# Replacements at a nanobody interface with an arsenate reductase family protein

The most distinctive residue of this site is a tyrosine, third from the C-terminal end of the target, an arsenate reductase family protein. Its aromatic ring lies among lysines, a few acidic residues and a helix with polar side chains. The binder is a nanobody, which meets this surface with its second and third complementarity-determining loops (CDR2 and CDR3) and part of its framework. Everything reported here, structures and outcomes alike, is computed; no binding has been measured.

Target sequence: MALDFYWYPKCGTCRKAKKWLEDHGKEINGIHIAEQPPSKEKLKELYEKSGLELKKFFNTSGQKYRELGLKDKLQSMSEDEQLELLASDGMLIKRPITTDGSKVTVGFKEDQFKTYWL

Starting nanobody sequence: QVQLQESGGGLVQTGGSLRLSCKASGRTSGISAMAWSRQAPGKQREFVASILRRNGITYYSGSVKGRFTVSRDNAKETVYLQMNDLKPEDSAVYYCAAVVYDDDDDDDDAHVYWGRGTQVTVSS

Folding the sequences together gives this model.
């Protein structure tokens, strides 16, 4: 029962999350968000299952986010437009995203992972 | 900062029922989900159930699905765990957790607040 794990391997936070899951006996199916970006439909599914505001799916510390001026633009975009944008460039996606097909977490904090993935 | 208070634990016979409550107080507006975990002696803490604040969707571990029901009363900032058909294997300290995201645009990471736990003991 492997977890789907959407990550960018050069991201330090992603590597910490992956190690944490492996240290706790979880099998993971890593999906490279830049090489295998999730579809708009998959992102919508993840978003709806997460219970989070859609803005939490954006990598706000990323260069692409800043270059596109998204801090000032997201609130004027529909959810459909935001999902399309996330699907257009995997470097815009907040990572890691972890799911068992039902529950979804975005980002990594040890206490959050203890809550959902043990 | 969020404070959580569990109640409703106790001793019950196999096949019995208990209802746990968890009241959240403090800065509760940022709560994205409430969850129940449990820990038996000598075992790792494990996920039991959760409920999302925004859409009310619930998730259950396989070991409790069909027997336990998580629900909420948002007006009281309270989440419940109805535990039916209890088994000795369900004996554990049950912990309530609140998963909180900051409103700050620059820091999206979740913070988790835990309650002190409530003991559930299921006798043979």
């Amino acid at each position: 029962m492997a977890l789907d794990f959407y990550w960018y391997p050069k991201c330090g936070t992603c590597r910490k999350a992956k190690k944490w899951l492996e240290d706790h006996g979880k099998e993971i199916n890593g999906i490279h968000i830049a090489e295998q970006p999730p579809s708009k439909e998959k992102l919508k599914e993840l978003y709806e299952k997460s219970g989070l505001e859609l803005k939490k799916f954006f990598n706000t510390s990323g260069q692409k986010y800043r270059e596109l001026g998204l801090k000032d633009k997201l609130q004027s975009m529909s959810e459909d437009e935001q999902l399309e944008l996330l699907a257009s460039d995997g470097m815009l996606i907040k990572r890691p995203i972890t799911t068992d097909g039902s529950k979804v977490t975005v980002g990594f904090k040890e206490d959050q992972f203890k809550t959902y993935w043990l | 900062q969020v404070q959580l208070q569990e109640s409703g634990g106790g001793l019950v016979q196999t096949g019995g029922s208990l209802r746990l409550s968890c009241k959240a107080s403090g800065r509760t507006s940022g709560i994205s989900a409430m969850a129940w975990s449990r820990q038996a002696p000598g075992k790792q803490r494990e996920f039991v159930a959760s409920i999302l604040r925004r859409n009310g969707i619930t998730y259950y571990s396989g070991s409790v699905k069909g027997r336990f029901t998580v629900s909420r009363d948002n007006a009281k900032e309270t989440v419940y765990l109805q535990m039916n058909d209890l088994k000795p294997e369900d004996s554990a300290v049950y912990y309530c957790a609140a998963v909180v995201y900051d409103d700050d645009d620059d820091d999206d990471d979740a913070h988790v607040y835990w309650g002190r736990g409530t003991q559930v003991t299921v006798s043979s």

Numbering is sequential along each chain, so nanobody positions do not follow an antibody numbering scheme.

In the starting design, the tyrosine, Y116, packs against binder residues F47 and V99. Binder CDR3 also runs along target residues D111, Q112 and T115, while CDR2 covers the target segment from Y47 to G51. Each variant below is compared with the working design, meaning the best design so far.

## Y101D

Y101 sits in binder CDR3. Its ring packs on target residues L52 and K56, and its side chain hydrogen-bonds to the backbone of V106 and to Q112. The replacement puts a short, negatively charged side chain in its place.

Following Y101D, the modelled complex with the target is far less stable, and the working design keeps Y101. The model finds no reliable placement for D101, so its new contacts cannot be read. A likely reason is that aspartate, though its charge could suit K56, is too small and polar to replace the packing of the ring.

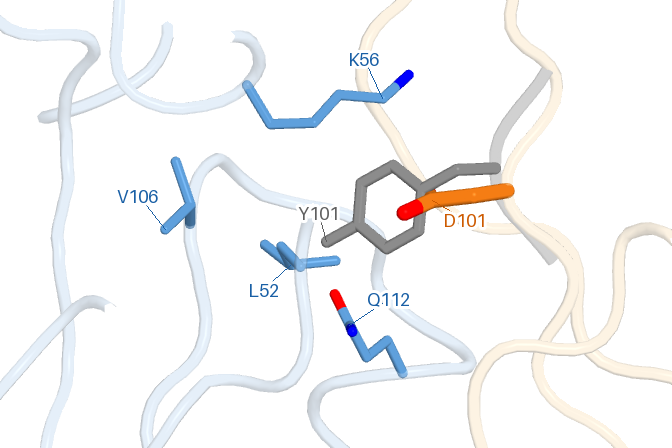
Y101D in close-up, with the old side chain in gray, the new one in orange and target residues L52, K56, V106 and Q112 in blue. Here and below, any dashes link polar atoms that lie close in one sampled model; the text follows the consensus of the predictions, so the two can differ.

## V112F

V112, near the end of binder CDR3, packs on D111 and Q112 of the target's C-terminal helix. The replacement keeps the side chain nonpolar but exchanges a compact, branched group for a large aromatic one.

V112F is predicted to destabilize the complex with the target strongly, so V112 stays. The position of F112 is not resolved with confidence. The ring may simply be too bulky for the space that valine fills.

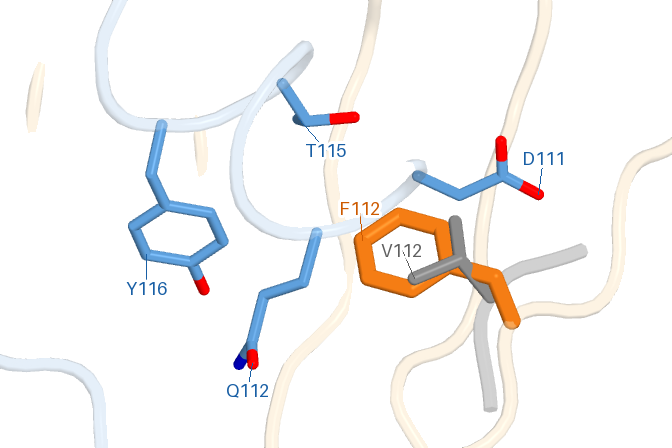
V112F in close-up, with target residues D111, Q112, T115 and Y116.

## L52F

Binder L52, in CDR2, packs on S50 and G51, where a target helix gives way to a loop. The replacement adds an aromatic ring at this nonpolar position.

Predicted target engagement with L52F is much reduced relative to the working design, which retains L52. F52 still packs on S50 and G51, and it also reaches the target's Y116. The listed contacts therefore do not explain the loss.

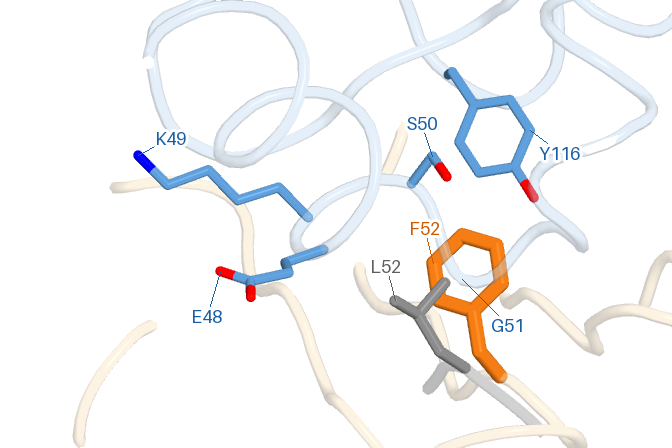
L52F in close-up, with target residues E48, K49, S50, G51 and Y116.

## A97L

A97 lies at the start of binder CDR3 and makes only slight contact with T115 on the target's C-terminal helix. The replacement offers a larger nonpolar side chain.

Should A97L be made, recognition of the target is predicted to deteriorate sharply. A97 is kept. The model gives no dependable position for L97; crowding by the longer side chain is a plausible cause.

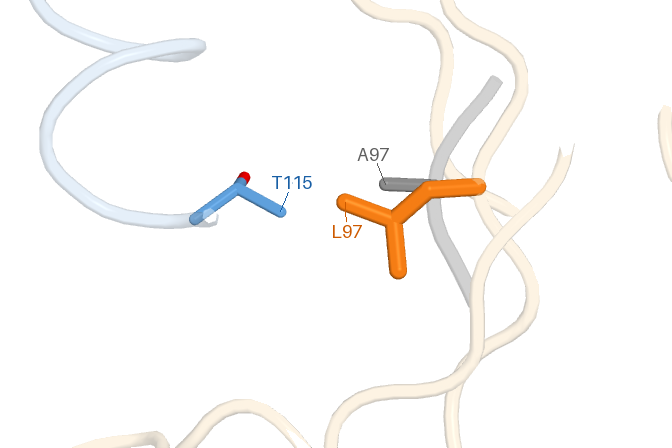
A97L in close-up, with target residue T115.

## I57S/V112P

This variant changes both loops. I57, in binder CDR2, lightly touches the target's E48, and V112 packs on D111 and Q112. Serine makes position 57 small and polar, while proline makes position 112 rigid.

For I57S/V112P, the model expects binding to fall steeply, and neither replacement is carried forward. Neither new residue is placed with confidence. Lost nonpolar surface at 57, restricted backbone at 112, or both could be responsible; the paired variant cannot separate them.

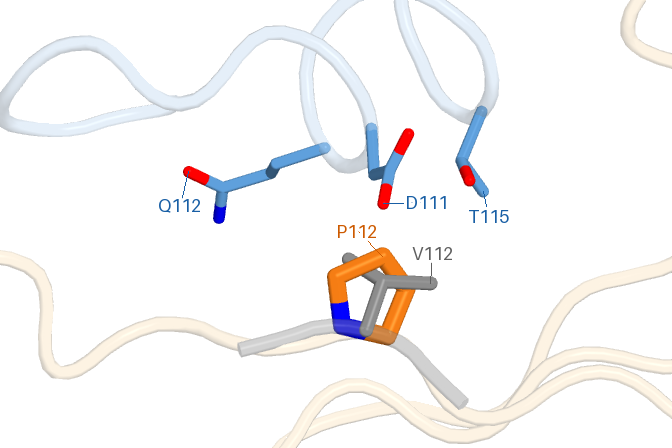
V112P in close-up, with target residues D111, Q112 and T115.

## D103S/V112T

Here both replacements fall in binder CDR3. D103 comes only marginally close to the target's K55, and V112 makes its usual contacts with D111 and Q112. Serine removes a negative charge, while threonine stays close to valine in size but brings a hydroxyl group.

Following D103S/V112T, the predicted complex is far less stable, and the working design is unchanged. The model settles on no clear position for S103 or T112. The loss may reflect the missing charge, the added polarity or their combination.

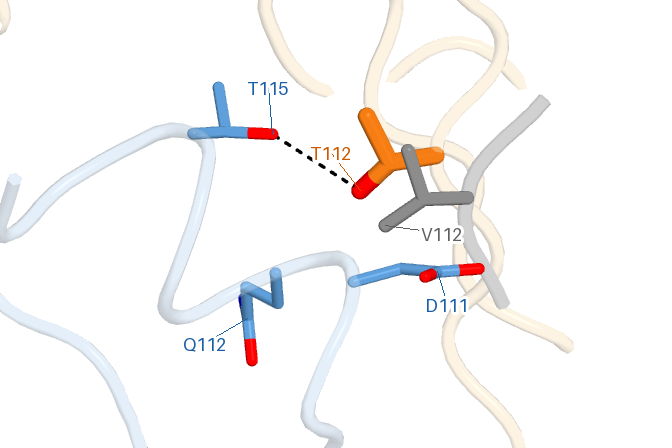
V112T in close-up, with target residues D111, Q112 and T115.

## A110P

A110, in binder CDR3, packs on Q112 of the target. The replacement gives a larger but still nonpolar side chain, and a more rigid backbone.

A110P is predicted to stabilize the complex with the target, a plain gain, and P110 enters the working design. P110 packs on K109 as well as Q112, while V99 no longer packs on Y116. The extra nonpolar surface probably helps by covering the hydrocarbon part of the lysine side chain.

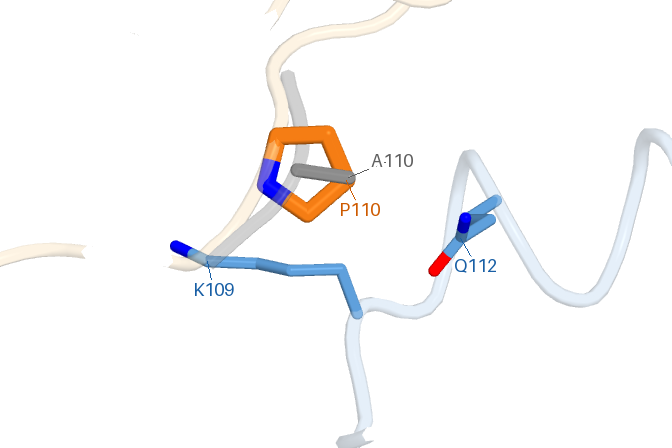
A110P in close-up, with target residues K109 and Q112.

## D105G

D105, in binder CDR3, forms a salt bridge with the target's K55 in the starting design. In the working design it only skims K55, T60 and K71. Glycine removes both the charge and the side chain.

Predicted target engagement with D105G is comparable to that of the working design, which keeps D105. G105 has no lasting contact with the target. The acid's contacts were already slight, which may be why so little changes without it.

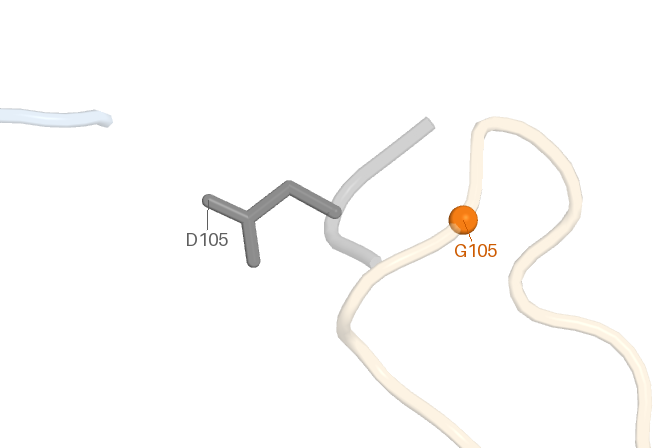
D105G in close-up, with the old binder laid onto the new pose and no target residue close enough to be drawn.

## A97F

The replacement returns to A97, which lies beside T115 with little contact. Phenylalanine brings a large aromatic side chain to a position near the target's Y116.

Should A97F be made, target recognition is predicted to deteriorate severely, and A97 remains. F97 does pack on T115 and Y116, and Y101 gains a hydrogen bond to the backbone of V106. However, binder Q44 loses its packing on L118, F47 loses its backbone hydrogen bond to L118, and D109 no longer packs on K109. The bulky ring probably makes its own contacts at the expense of the framework's.

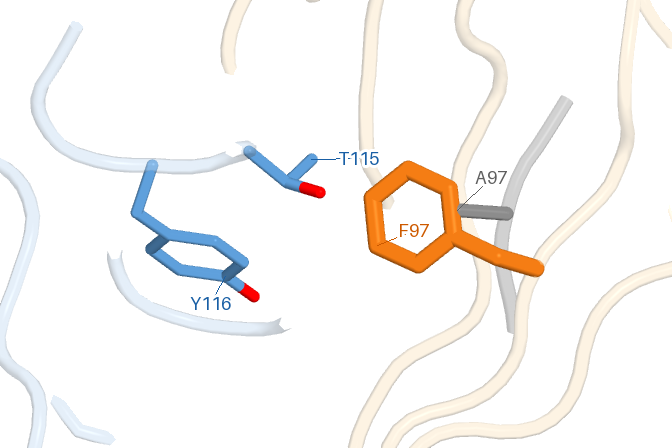
A97F in close-up, with target residues T115 and Y116.

## I57N/A97N

Two small contacts change together: that of binder I57 with the target's E48, and that of A97 with T115. Asparagine makes both positions polar, and it is also larger than alanine.

For I57N/A97N, the model expects binding to fall heavily, and both original residues stay. Neither asparagine is positioned reliably. Polarity at 57 and added size or polarity at 97 are possible causes, but their shares remain unknown.

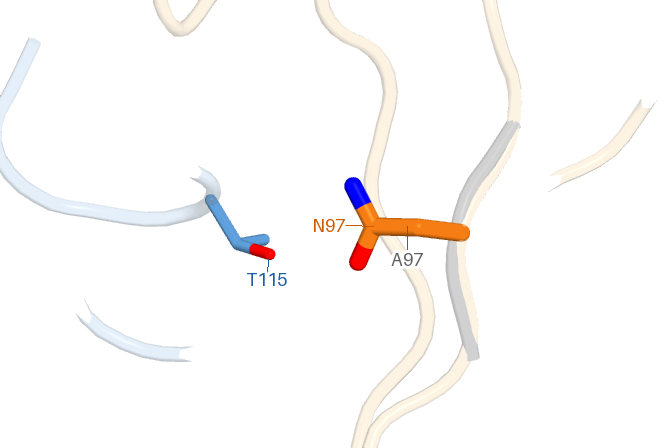
A97N in close-up, with the variant laid onto the earlier design's pose and target residue T115 drawn.

## V112Y

V112 still packs on the target's D111 and Q112. Tyrosine offers an aromatic ring together with a hydroxyl group that could hydrogen-bond to nearby polar residues.

Following V112Y, the complex with the target is computed to be far less stable, so valine is retained. Y112 has no trustworthy placement. As with phenylalanine here, size is the likely problem, and the hydroxyl group does not compensate.

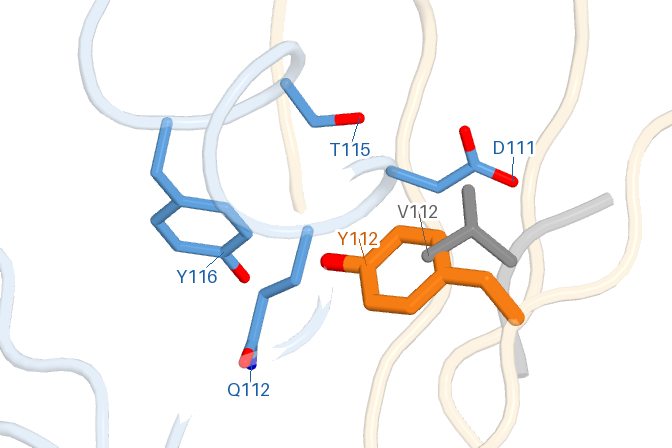
V112Y in close-up, with target residues D111, Q112, T115 and Y116.

## I57L/P110I

I57 touches the target's E48 lightly, and P110 packs on K109 and Q112. Leucine preserves the nonpolar character of position 57, whereas isoleucine replaces the rigid ring of proline with a branched, more flexible side chain.

I57L/P110I is predicted to stabilize the complex with the target, again a plain gain, and both replacements are carried forward. L57 lightly touches K49 as well as E48, and I110 keeps the contacts of P110. V99 now packs on Q112, and Y101 hydrogen-bonds to the backbone of V106, although D109 loses its packing on K109. Better nonpolar fit is a reasonable inference, but the credit cannot be divided between the two replacements.

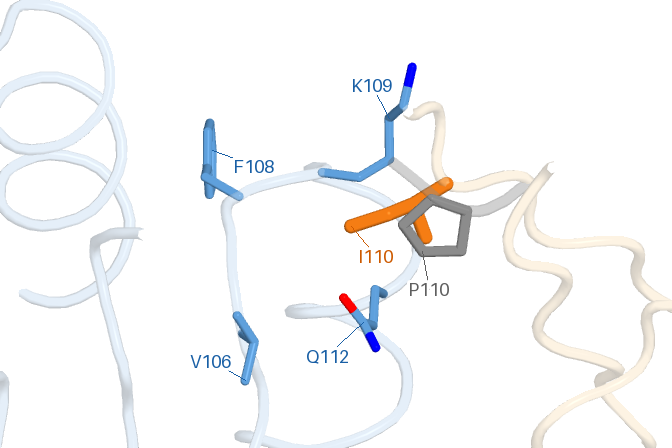
P110I in close-up, with target residues V106, F108, K109 and Q112.

## H111D

Binder H111, in CDR3, has no lasting contact with the target. Aspartate introduces a negative charge close to the target's K109.

Predicted target engagement with H111D is comparable to that of the working design, which keeps H111. D111 of the binder does form a salt bridge with K109, and the backbone of I110 gains a hydrogen bond to the same lysine. The cost of stripping water from charged groups may offset these additions.

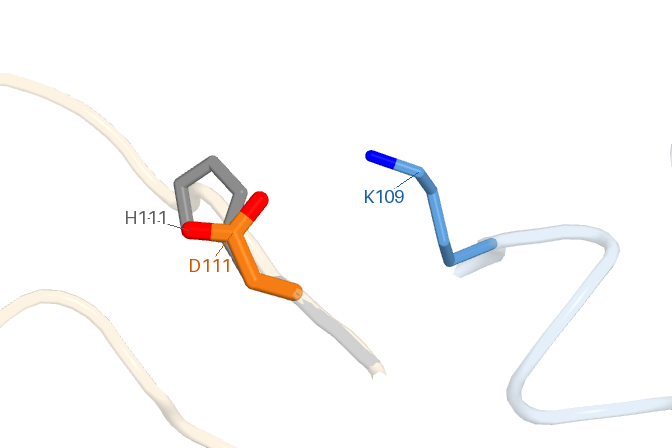
H111D in close-up, with target residue K109.

## V99I

V99, in binder CDR3, packs on the target's Q112. The replacement adds a single carbon to a side chain that remains branched and nonpolar.

Should V99I be made, recognition of the target is predicted to improve plainly, and I99 joins the working design. I99 packs on both Q112 and Y116. The small extension probably allows better nonpolar contact with the tyrosine ring.

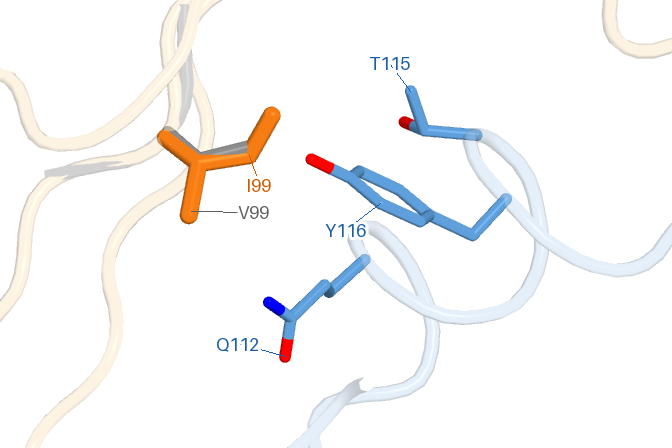
V99I in close-up, with target residues Q112, T115 and Y116.

## Y101I

Y101 packs on the target's L52 and K56 and hydrogen-bonds to the backbone of V106 and to Q112. Isoleucine is nonpolar but has neither a ring nor a hydroxyl group.

For Y101I, the model expects binding to fall plainly, and Y101 stays. I101 touches L52 and K56 only lightly, and both hydrogen bonds are gone. I99 also loses its packing on Q112, and I110 its packing on G107. Isoleucine probably cannot supply the tyrosine's combination of broad packing and hydrogen bonding.

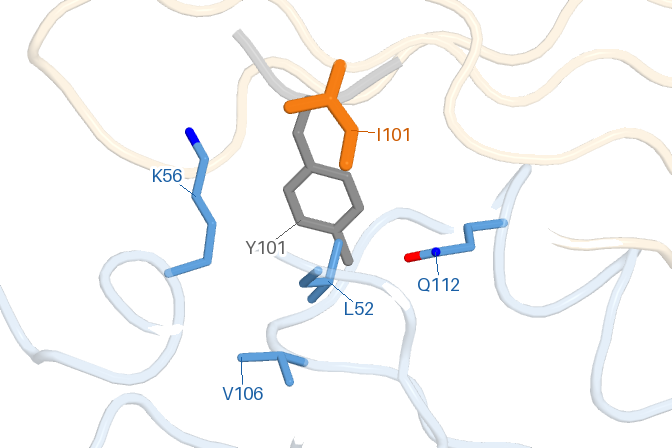
Y101I in close-up, with target residues L52, K56, V106 and Q112.

## The resulting design

The best design carries I57L, V99I and A110I relative to the starting nanobody. Its predicted binding is far better than that of the start, and its interface is modelled with confidence.

Final nanobody sequence: QVQLQESGGGLVQTGGSLRLSCKASGRTSGISAMAWSRQAPGKQREFVASILRRNGLTYYSGSVKGRFTVSRDNAKETVYLQMNDLKPEDSAVYYCAAIVYDDDDDDDDIHVYWGRGTQVTVSS

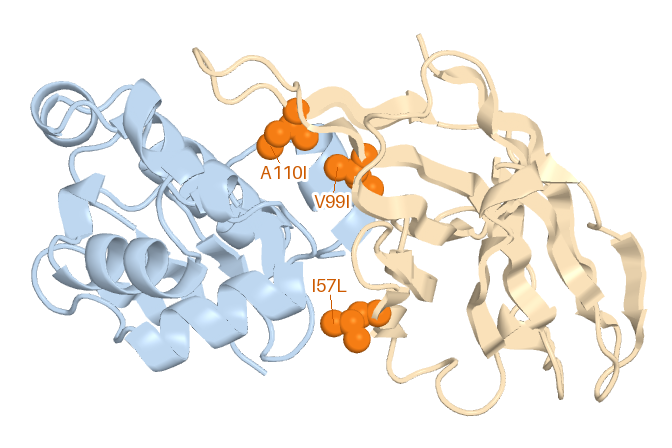
The whole final complex, with the target in pale blue, the binder in pale orange and the side chains that differ from the start shown as orange spheres.

## What this target wants from a binder

The predictions favor a tyrosine at binder position 101, where it can both pack on L52 and K56 and hydrogen-bond to Q112 and the backbone of V106. Neither a small acid nor a purely nonpolar side chain replaces it.

Around Q112, they favor nonpolar side chains of fitted size. Isoleucine at 99 reaches Q112 and Y116. At 110, proline improves on alanine, and isoleucine belongs to a further gain shared with I57L. Valine suits 112: phenylalanine and tyrosine fail there on their own, while proline and threonine fail only in paired variants, which leaves their own effects uncertain.

Position 97 favors alanine. Leucine and phenylalanine are both predicted to be costly, even though phenylalanine gains contacts of its own; asparagine was tried only alongside I57N. Leucine is also preferred to phenylalanine at 52, for reasons the contacts do not show. Position 57 appears to favor a nonpolar residue, but every replacement there came with another.

Charge deserves restraint. Removing the acid at 105 or adding one at 111 changes little in the predictions, despite the nearby lysines. D103 lies close to the target's E53 in the final model, an apparent mismatch, yet its only replacement was paired with V112T and settles nothing. The framework matters too: F47 packs on K103 and Y116 and shares a backbone hydrogen bond with L118, while Q44 packs on L118. A bulky loop residue that disturbs these contacts is best avoided.